Client: The target is a bacterial four-helix bundle protein. Where does the binder sit on it?

Consultant: A 66-residue minibinder lays two helices along the target's helical surface and nearby loops. All structures and outcomes here are model predictions, with none measured in the lab.

Client: The target sequence is: MRDIRNYDVFRLADRLALMVYRITVSFPSEEKYGLVSQMRRAALSIPINLAEGAARSGARDFAHFVDMALGSCEEVRCEAHVASELGYMRTADCRQLDSSYEDVSKMLNKLRCKIRNSDPRSGGERRKAEGERRSTASKEEASNGP

The starting binder is: MSEETKKLKKEVDRLEEKLIEALEKYIDSDSGDDSKALKKFKKADKEYQEALEELQKKLKEEEEEE

The predicted pose of the binder on its target:
Amino acid sequence: MRDIRNYDVFRLADRLALMVYRITVSFPSEEKYGLVSQMRRAALSIPINLAEGAARSGARDFAHFVDMALGSCEEVRCEAHVASELGYMRTADCRQLDSSYEDVSKMLNKLRCKIRNSDPRSGGERRKAEGERRSTASKEEASNGP
Amino acid sequence: MSEETKKLKKEVDRLEEKLIEALEKYIDSDSGDDSKALKKFKKADKEYQEALEELQKKLKEEEEEE
């Protein structure tokens, strides 16, 4: 029995949603139901999708919800860039959000790979092609021994 | 502008507060109660999303009407 609330990626996504709320407080009131609402909803959809996926019994369903969370990460990053270009957001805050959601995306990609490697139809020991030498490993090793 | 739109704005704000509260309760719930908290969280999310979409549609319509 897995509790998604104990995953590092869930905790980070939760803290980042709160950060989005704090940063967007100062946005113009004209954006409250436009860009502000869009950013806040995208940020919240990450923990929502992770919780929904973890409550599902099938690996394919869980991976699907992880993919939806990945899409929401990209949405927040795009919206932060727009907000910065419009002058609503400090460049430092935009860089912080962009970097932090990139970290979430990396963790979600590793989670997705772990889910796929545990799926009987995926064939087990699948290794990524050696393309770049980067230490981008998550806090946990992606090896999931059945 | 319209009274209907003003009412929708208040409802969206209320549902957003409800959604944040539901997330906090889910995070803080015991493992024995977490499925109830998750269900409330998902319901709050659906209600908020539907209300926000309705408001955004209304705002776009009012923009087109001048």
């Amino acid at each position: 029995m897995r509790d998604i609330r104990n995953y590092d990626v869930f905790r980070l996504a939760d803290r980042l949603a709160l950060m989005v709320y704090r940063i967007t407080v100062s946005f113009p009131s004209e954006e409250k139901y436009g860009l502000v609402s869009q950013m806040r909803r995208a940020a919240l959809s990450i923990p929502i999708n992770l919780a929904e996926g973890a409550a599902r019994s099938g690996a394919r369903d869980f991976a699907h919800f992880v993919d939806m969370a990945l899409g929401s990460c990209e949405e927040v990053r795009c919206e932060a860039h727009v907000a910065s270009e419009l002058g609503y957001m400090r460049t430092a805050d935009c860089r912080q959000l962009d970097s932090s959601y990139e970290d979430v995306s990396k963790m979600l990609n590793k989670l997705r790979c772990k889910i796929r490697n545990s799926d009987p139809r995926s064939g087990g020991e699948r290794r990524k092609a050696e393309g770049e030498r980067r230490s981008t490993a998550s806090k946990e090793e992606a090896s999931n021994g059945p | 502008m319209s009274e209907e739109t003003k009412k929708l704005k208040k409802e969206v704000d209320r549902l957003e507060e409800k959604l944040i509260e539901a997330l906090e309760k889910y995070i803080d719930s015991d493992s024995g109660d977490d499925s109830k908290a998750l269900k409330k969280f998902k319901k709050a999310d659906k209600e908020y999303q539907e209300a926000l979409e309705e408001l955004q549609k209304k705002l776009k319509e009012e923009e087109e009407e001048e």

What do mutations L38M/F41W/L52T do?

Consultant: This variant underperforms the start in silico. Binder W41 adds target L44 to its I48 contact, but M38 loses target A51, and T52 trades target S37 for K32 and Y33. The pose shifts, and the salt bridge from binder D13 to target K32 breaks. No single mutation can be blamed.

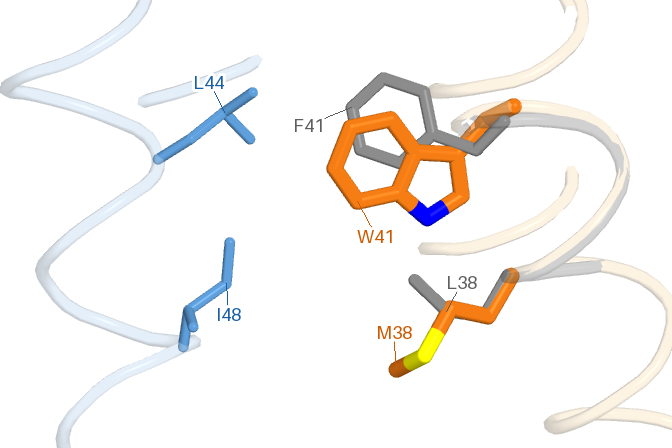
F41W and L38M near target L44 and I48, with the old binder laid onto the new pose, old side chains gray, new ones orange and target residues blue. These views use one predicted model apiece and draw its polar contacts as dashes; the description keeps to bonds found in a majority of the models.

Client: What about S29A/Y48F?

Consultant: The pair is predicted to improve binding and becomes the running best. Binder A29 keeps the backbone hydrogen bond to target R5 while giving up serine's additional one, and position 48 merely grazes the target either way. These contacts don't explain the gain.

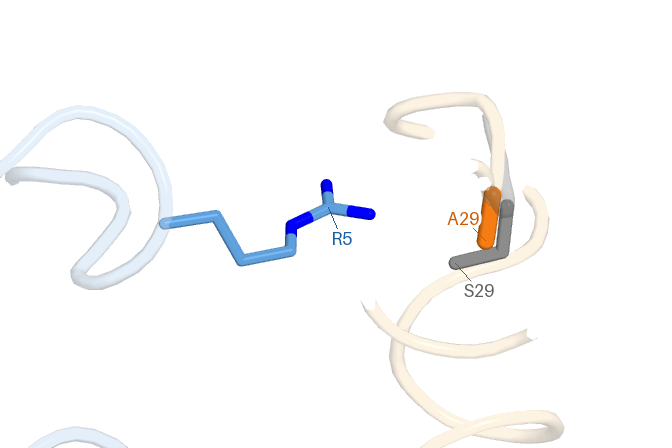
S29A beside target R5.

Client: And K9R?

Consultant: Computed binding goes down sharply. Either side chain rests against target Y33, but elsewhere binder E16 loses its hydrogen bond to target Y21, and binder D45 its salt bridge to target R41. Those losses may matter more than the swap itself.

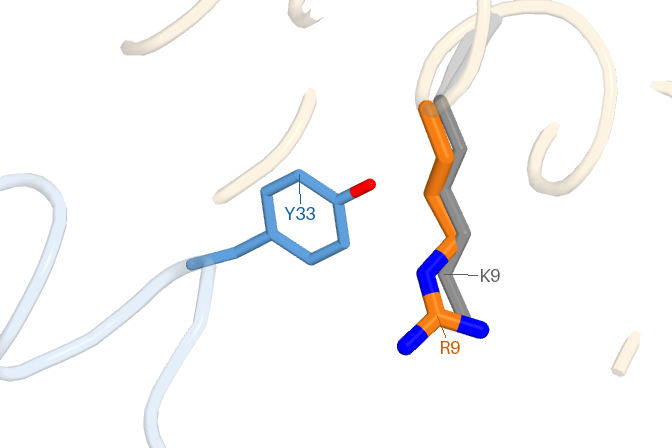
K9R beside target Y33.

Client: How does A29E fare?

Consultant: It is predicted to be very damaging. The backbone bond to target R5 persists, but the glutamate forms no salt bridge with it. Binder D45 replaces K42 against target I48, which hardly accounts for so large a drop.

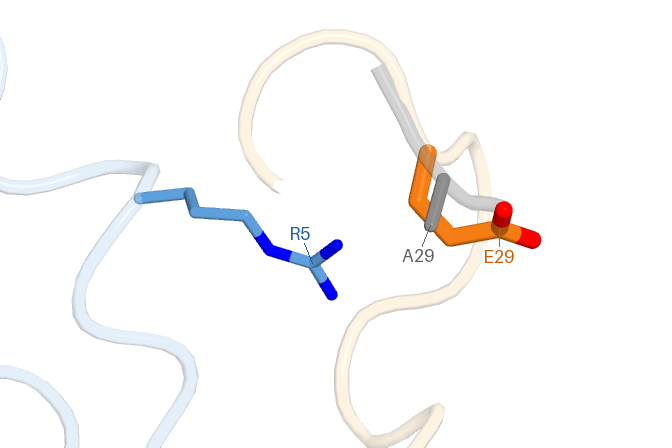
A29E beside target R5.

Client: What happens with L23R?

Consultant: It outperforms the running best in silico and takes its place. The leucine only brushed the target, whereas arginine forms a salt bridge with target D14 and lies against L18. Pairing that charge plausibly outweighs the polar links to target R41 that disappear. Binder I27 also gains a backbone bond to target R5.

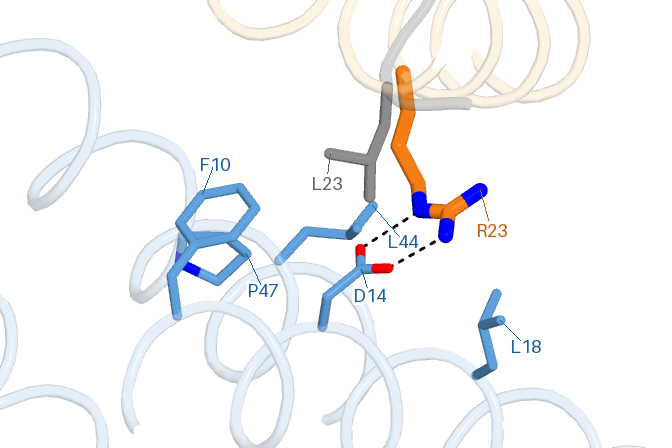
L23R among target F10, D14, L18, L44 and P47.

Client: And Y26E/D45L?

Consultant: They are predicted to impair binding severely. Binder Y26 nestled against target R5, F10 and A51, while glutamate keeps only the backbone bond to R5. Binder L45 touches target S45 as well as I48. Losing the ring is the likelier cause, though neither mutation appears alone.

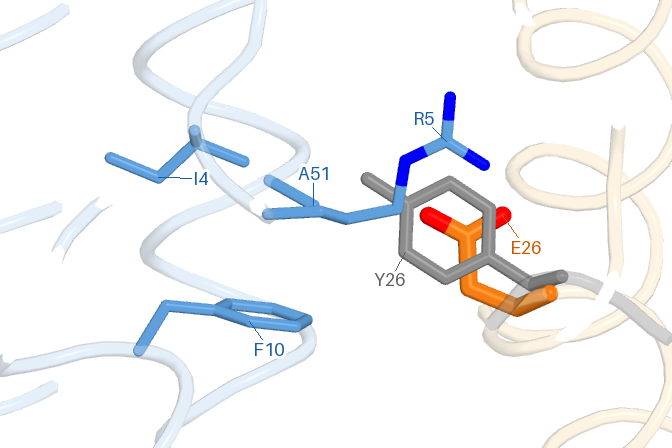
Y26E near target I4, R5, F10 and A51.

Client: What does K9R do on the current running best?

Consultant: Here it is predicted to be tolerated, without gain, and is not kept. Position 9 still leans on target Y33, and nothing is lost elsewhere. The earlier drop therefore seems to depend on context.

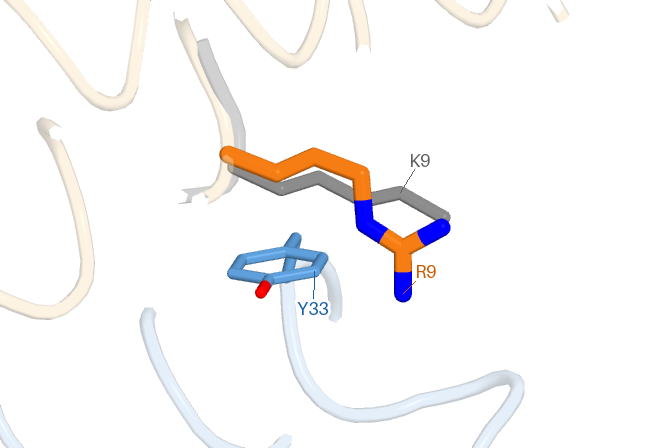
K9R next to target Y33.

Client: How about I20L/D34M/D45N?

Consultant: Computed binding goes up, making this the running best. Binder D34 paired with target R5 but sat near the like-charged D3, and methionine lies against both. Binder L20 and N45 keep their contacts with target Y21 and I48. Relieving repulsion may help, but the three share the credit.

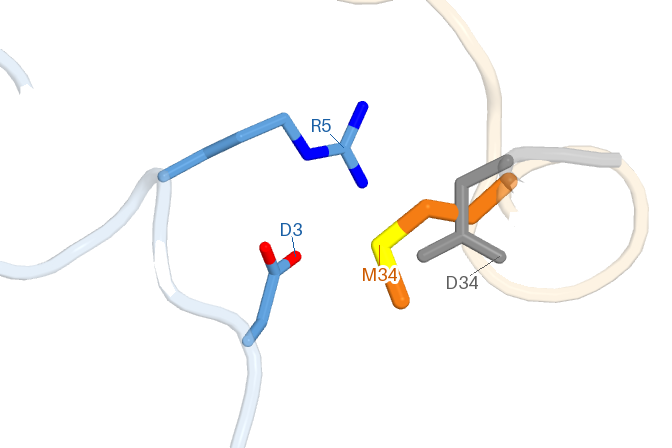
D34M beside target D3 and R5.

Client: And S31D?

Consultant: Computed binding is essentially unchanged, so the running best stands. Serine had no lasting contact. Aspartate gains a salt bridge to target R5 but approaches target D3, and the two effects may cancel.

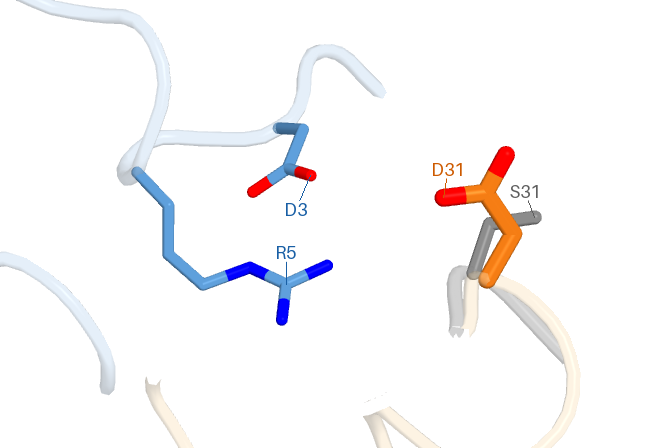
S31D beside target D3 and R5.

Client: What comes of K9P/A29Y?

Consultant: This variant underperforms in silico. Binder P9 still touches target Y33 and adds a backbone bond to it, while binder Y29 retains the backbone bond to target R5. Proline may strain the first helix, or the loop may dislike bulk.

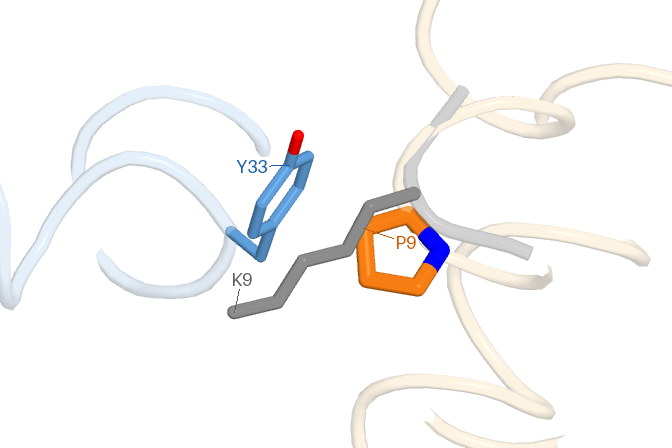
K9P beside target Y33.

Client: And S31K?

Consultant: It is predicted to be tolerated but brings no advantage, so serine stays. Lysine only skims target D3 and R5. Neither charge appears to help at this binder position.

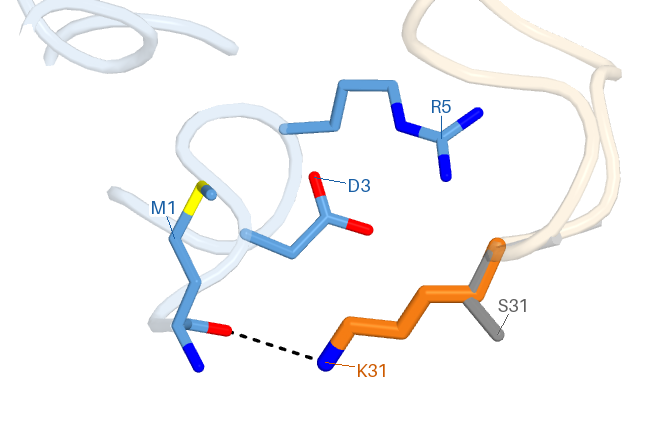
S31K near target M1, D3 and R5.

Client: What about D28T?

Consultant: Computed binding holds level, and the mutation is set aside. Both side chains scarcely reach target R5, so there is little contact to change.

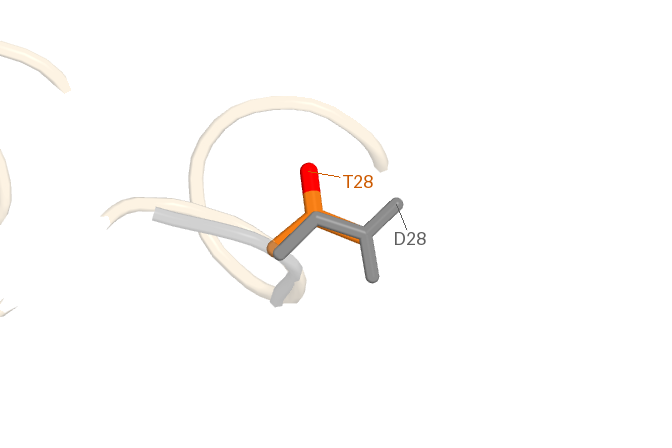
D28T, with no target residue close enough to draw.

Client: How does D13S/Y26F/K42R/L55Y fare?

Consultant: It underperforms badly in silico. Binder S13 keeps a hydrogen bond to target Y33 but loses both the packing against it and the salt bridge to target K32. Binder R42 retains only the salt bridge to target E52, while F26 and Y55 preserve their contacts. Thinner packing is a possible cause.

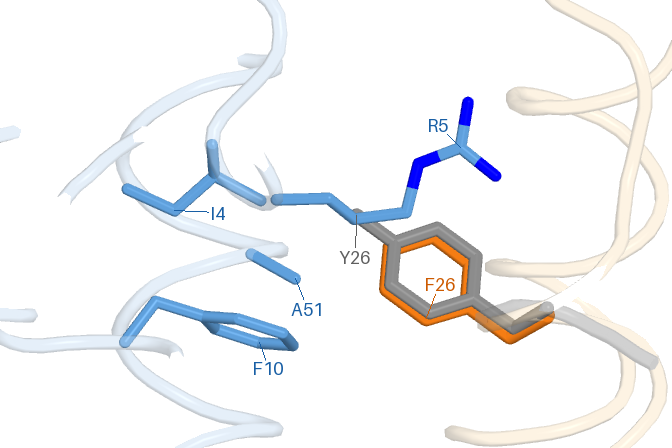
Y26F near target I4, R5, F10 and A51.

Client: And L20F/L55I?

Consultant: Computed binding goes down steeply. Binder F20 still meets target Y21, and I55 still meets target Y33, but binder D13 no longer packs against Y33. The bulkier ring or the branched isoleucine may fit less well.

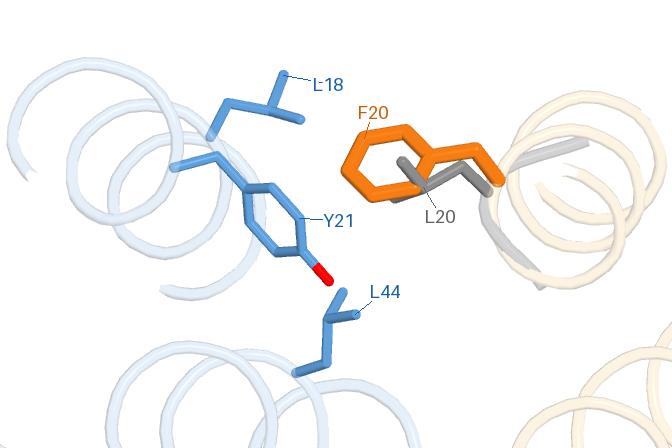
L20F among target L18, Y21 and L44.

Client: What do K9R/K42L/L59M/E64A do?

Consultant: Together they are predicted to be advantageous, giving a new running best. Binder M59 settles against target Y33, which leucine hardly reached, and R9 stays on that ring. Binder L42 touches target E52 without the former salt bridge, and position 64 remains off the interface. Elsewhere, binder Q56 gains a hydrogen bond to target Q38, while binder E16 loses its salt bridge to target R40. Fuller coverage of Y33 may contribute, but no mutation is isolated.

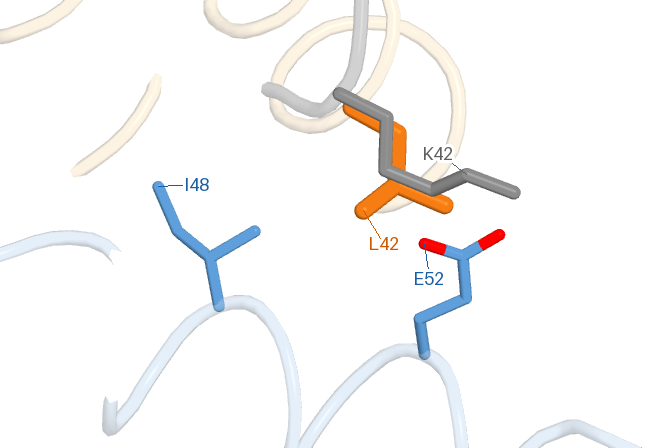
K42L near target I48 and E52.

Client: And D13E/E16D/L55F/Q56Y?

Consultant: The set is predicted to impair binding. Binder E13 and D16 gain salt bridges to target K32 and R40, and F55 stays on target Y33. However, binder Y56 only rests on target Q38, losing glutamine's hydrogen bonds to Q38 and the Y33 backbone, and binder M59 leaves Y33. The added charge pairs apparently fail to compensate.

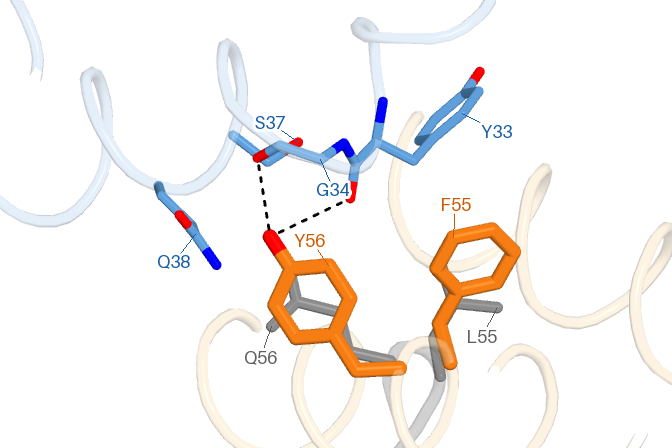
Q56Y and L55F near target Y33, G34, S37 and Q38.

Client: What about G32S/E53A?

Consultant: The pair is neutral in silico and is not adopted. Neither binder position holds a contact with the target before or after.

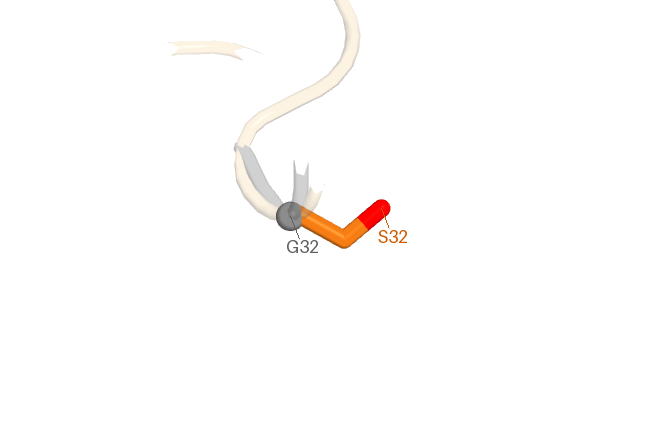
G32S, with no target residue near enough to show.

Client: And Y26F/K46R/Q49E?

Consultant: They are predicted to be tolerated, leaving the running best in place. Binder F26 keeps tyrosine's contacts with target R5, F10 and A51, suggesting the hydroxyl is dispensable. Binder E49 lies against target R41 as glutamine did, and position 46 stays out of contact.

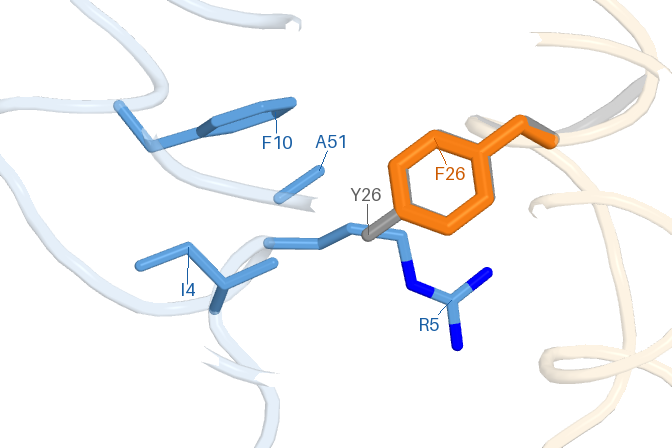
Y26F among target I4, R5, F10 and A51.

Client: How does R23M/I27V/M34I/L42F turn out?

Consultant: It is predicted to be highly damaging. Binder M23 touches target D14 and L44 but cannot form arginine's salt bridge, and it leaves target L18. Binder V27 and I34 keep their contacts, and F42 adds target I48. The lost charge pair is the leading suspect, consistent with L23R, though four mutations act at once.

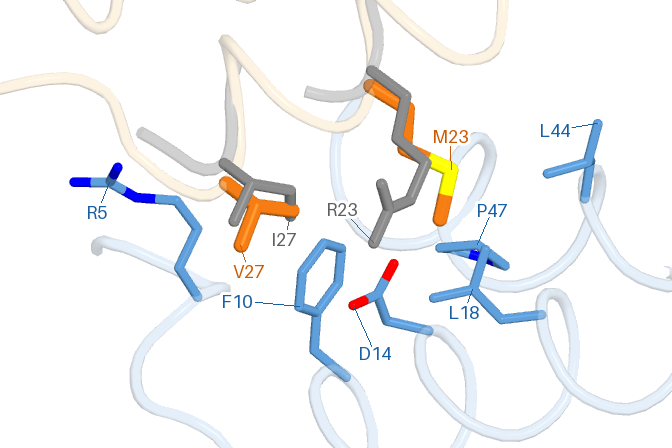
R23M and I27V near target R5, F10, D14, L18, L44 and P47.

Client: Which design is best overall?

Consultant: The one combining S29A/Y48F, L23R, I20L/D34M/D45N and K9R/K42L/L59M/E64A. It far outperforms the start in silico, and its interface is predicted with confidence.

Its sequence is: MSEETKKLRKEVDRLEEKLLEAREKYIDADSGDMSKALKKFLKANKEFQEALEELQKKMKEEEAEE

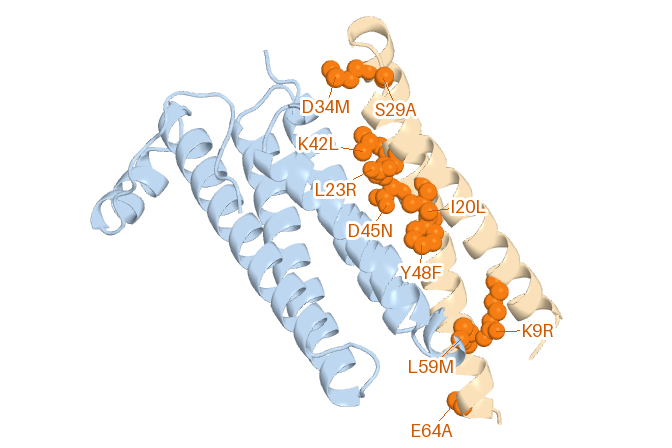
The whole final complex, with the target pale blue, the binder pale orange and side chains that differ from the start as orange spheres.

Client: So what does this target want from a binder?

Consultant: The predictions favor arginine at binder position 23, facing target D14, which is the one gain traced to a single mutation. They also favor an aromatic ring at binder 26 against target R5, F10 and A51, with backbone bonds to R5 from positions 26, 27 and 29. Alanine at 29 and uncharged methionine at 34 suit that end.

At the other end, the favored design surrounds target Y33 with binder R9, V12, D13, L55 and M59, while binder Q56 hydrogen bonds to the Y33 backbone and target Q38. In between, binder E16 and L20 meet target Y21, and nonpolar L19, L38 and F41 cover target L44, A51 and I48.

The predictions argue against glutamate at binder 29 and, less certainly because the mutations came in groups, against losing the ring at 26, shrinking 13, placing proline at 9, or adding bulk at 20, 41, 55 or 56. An extra salt bridge does not by itself ensure better computed binding, and changes at peripheral binder positions 28, 31, 32, 46 and 53 make little predicted difference.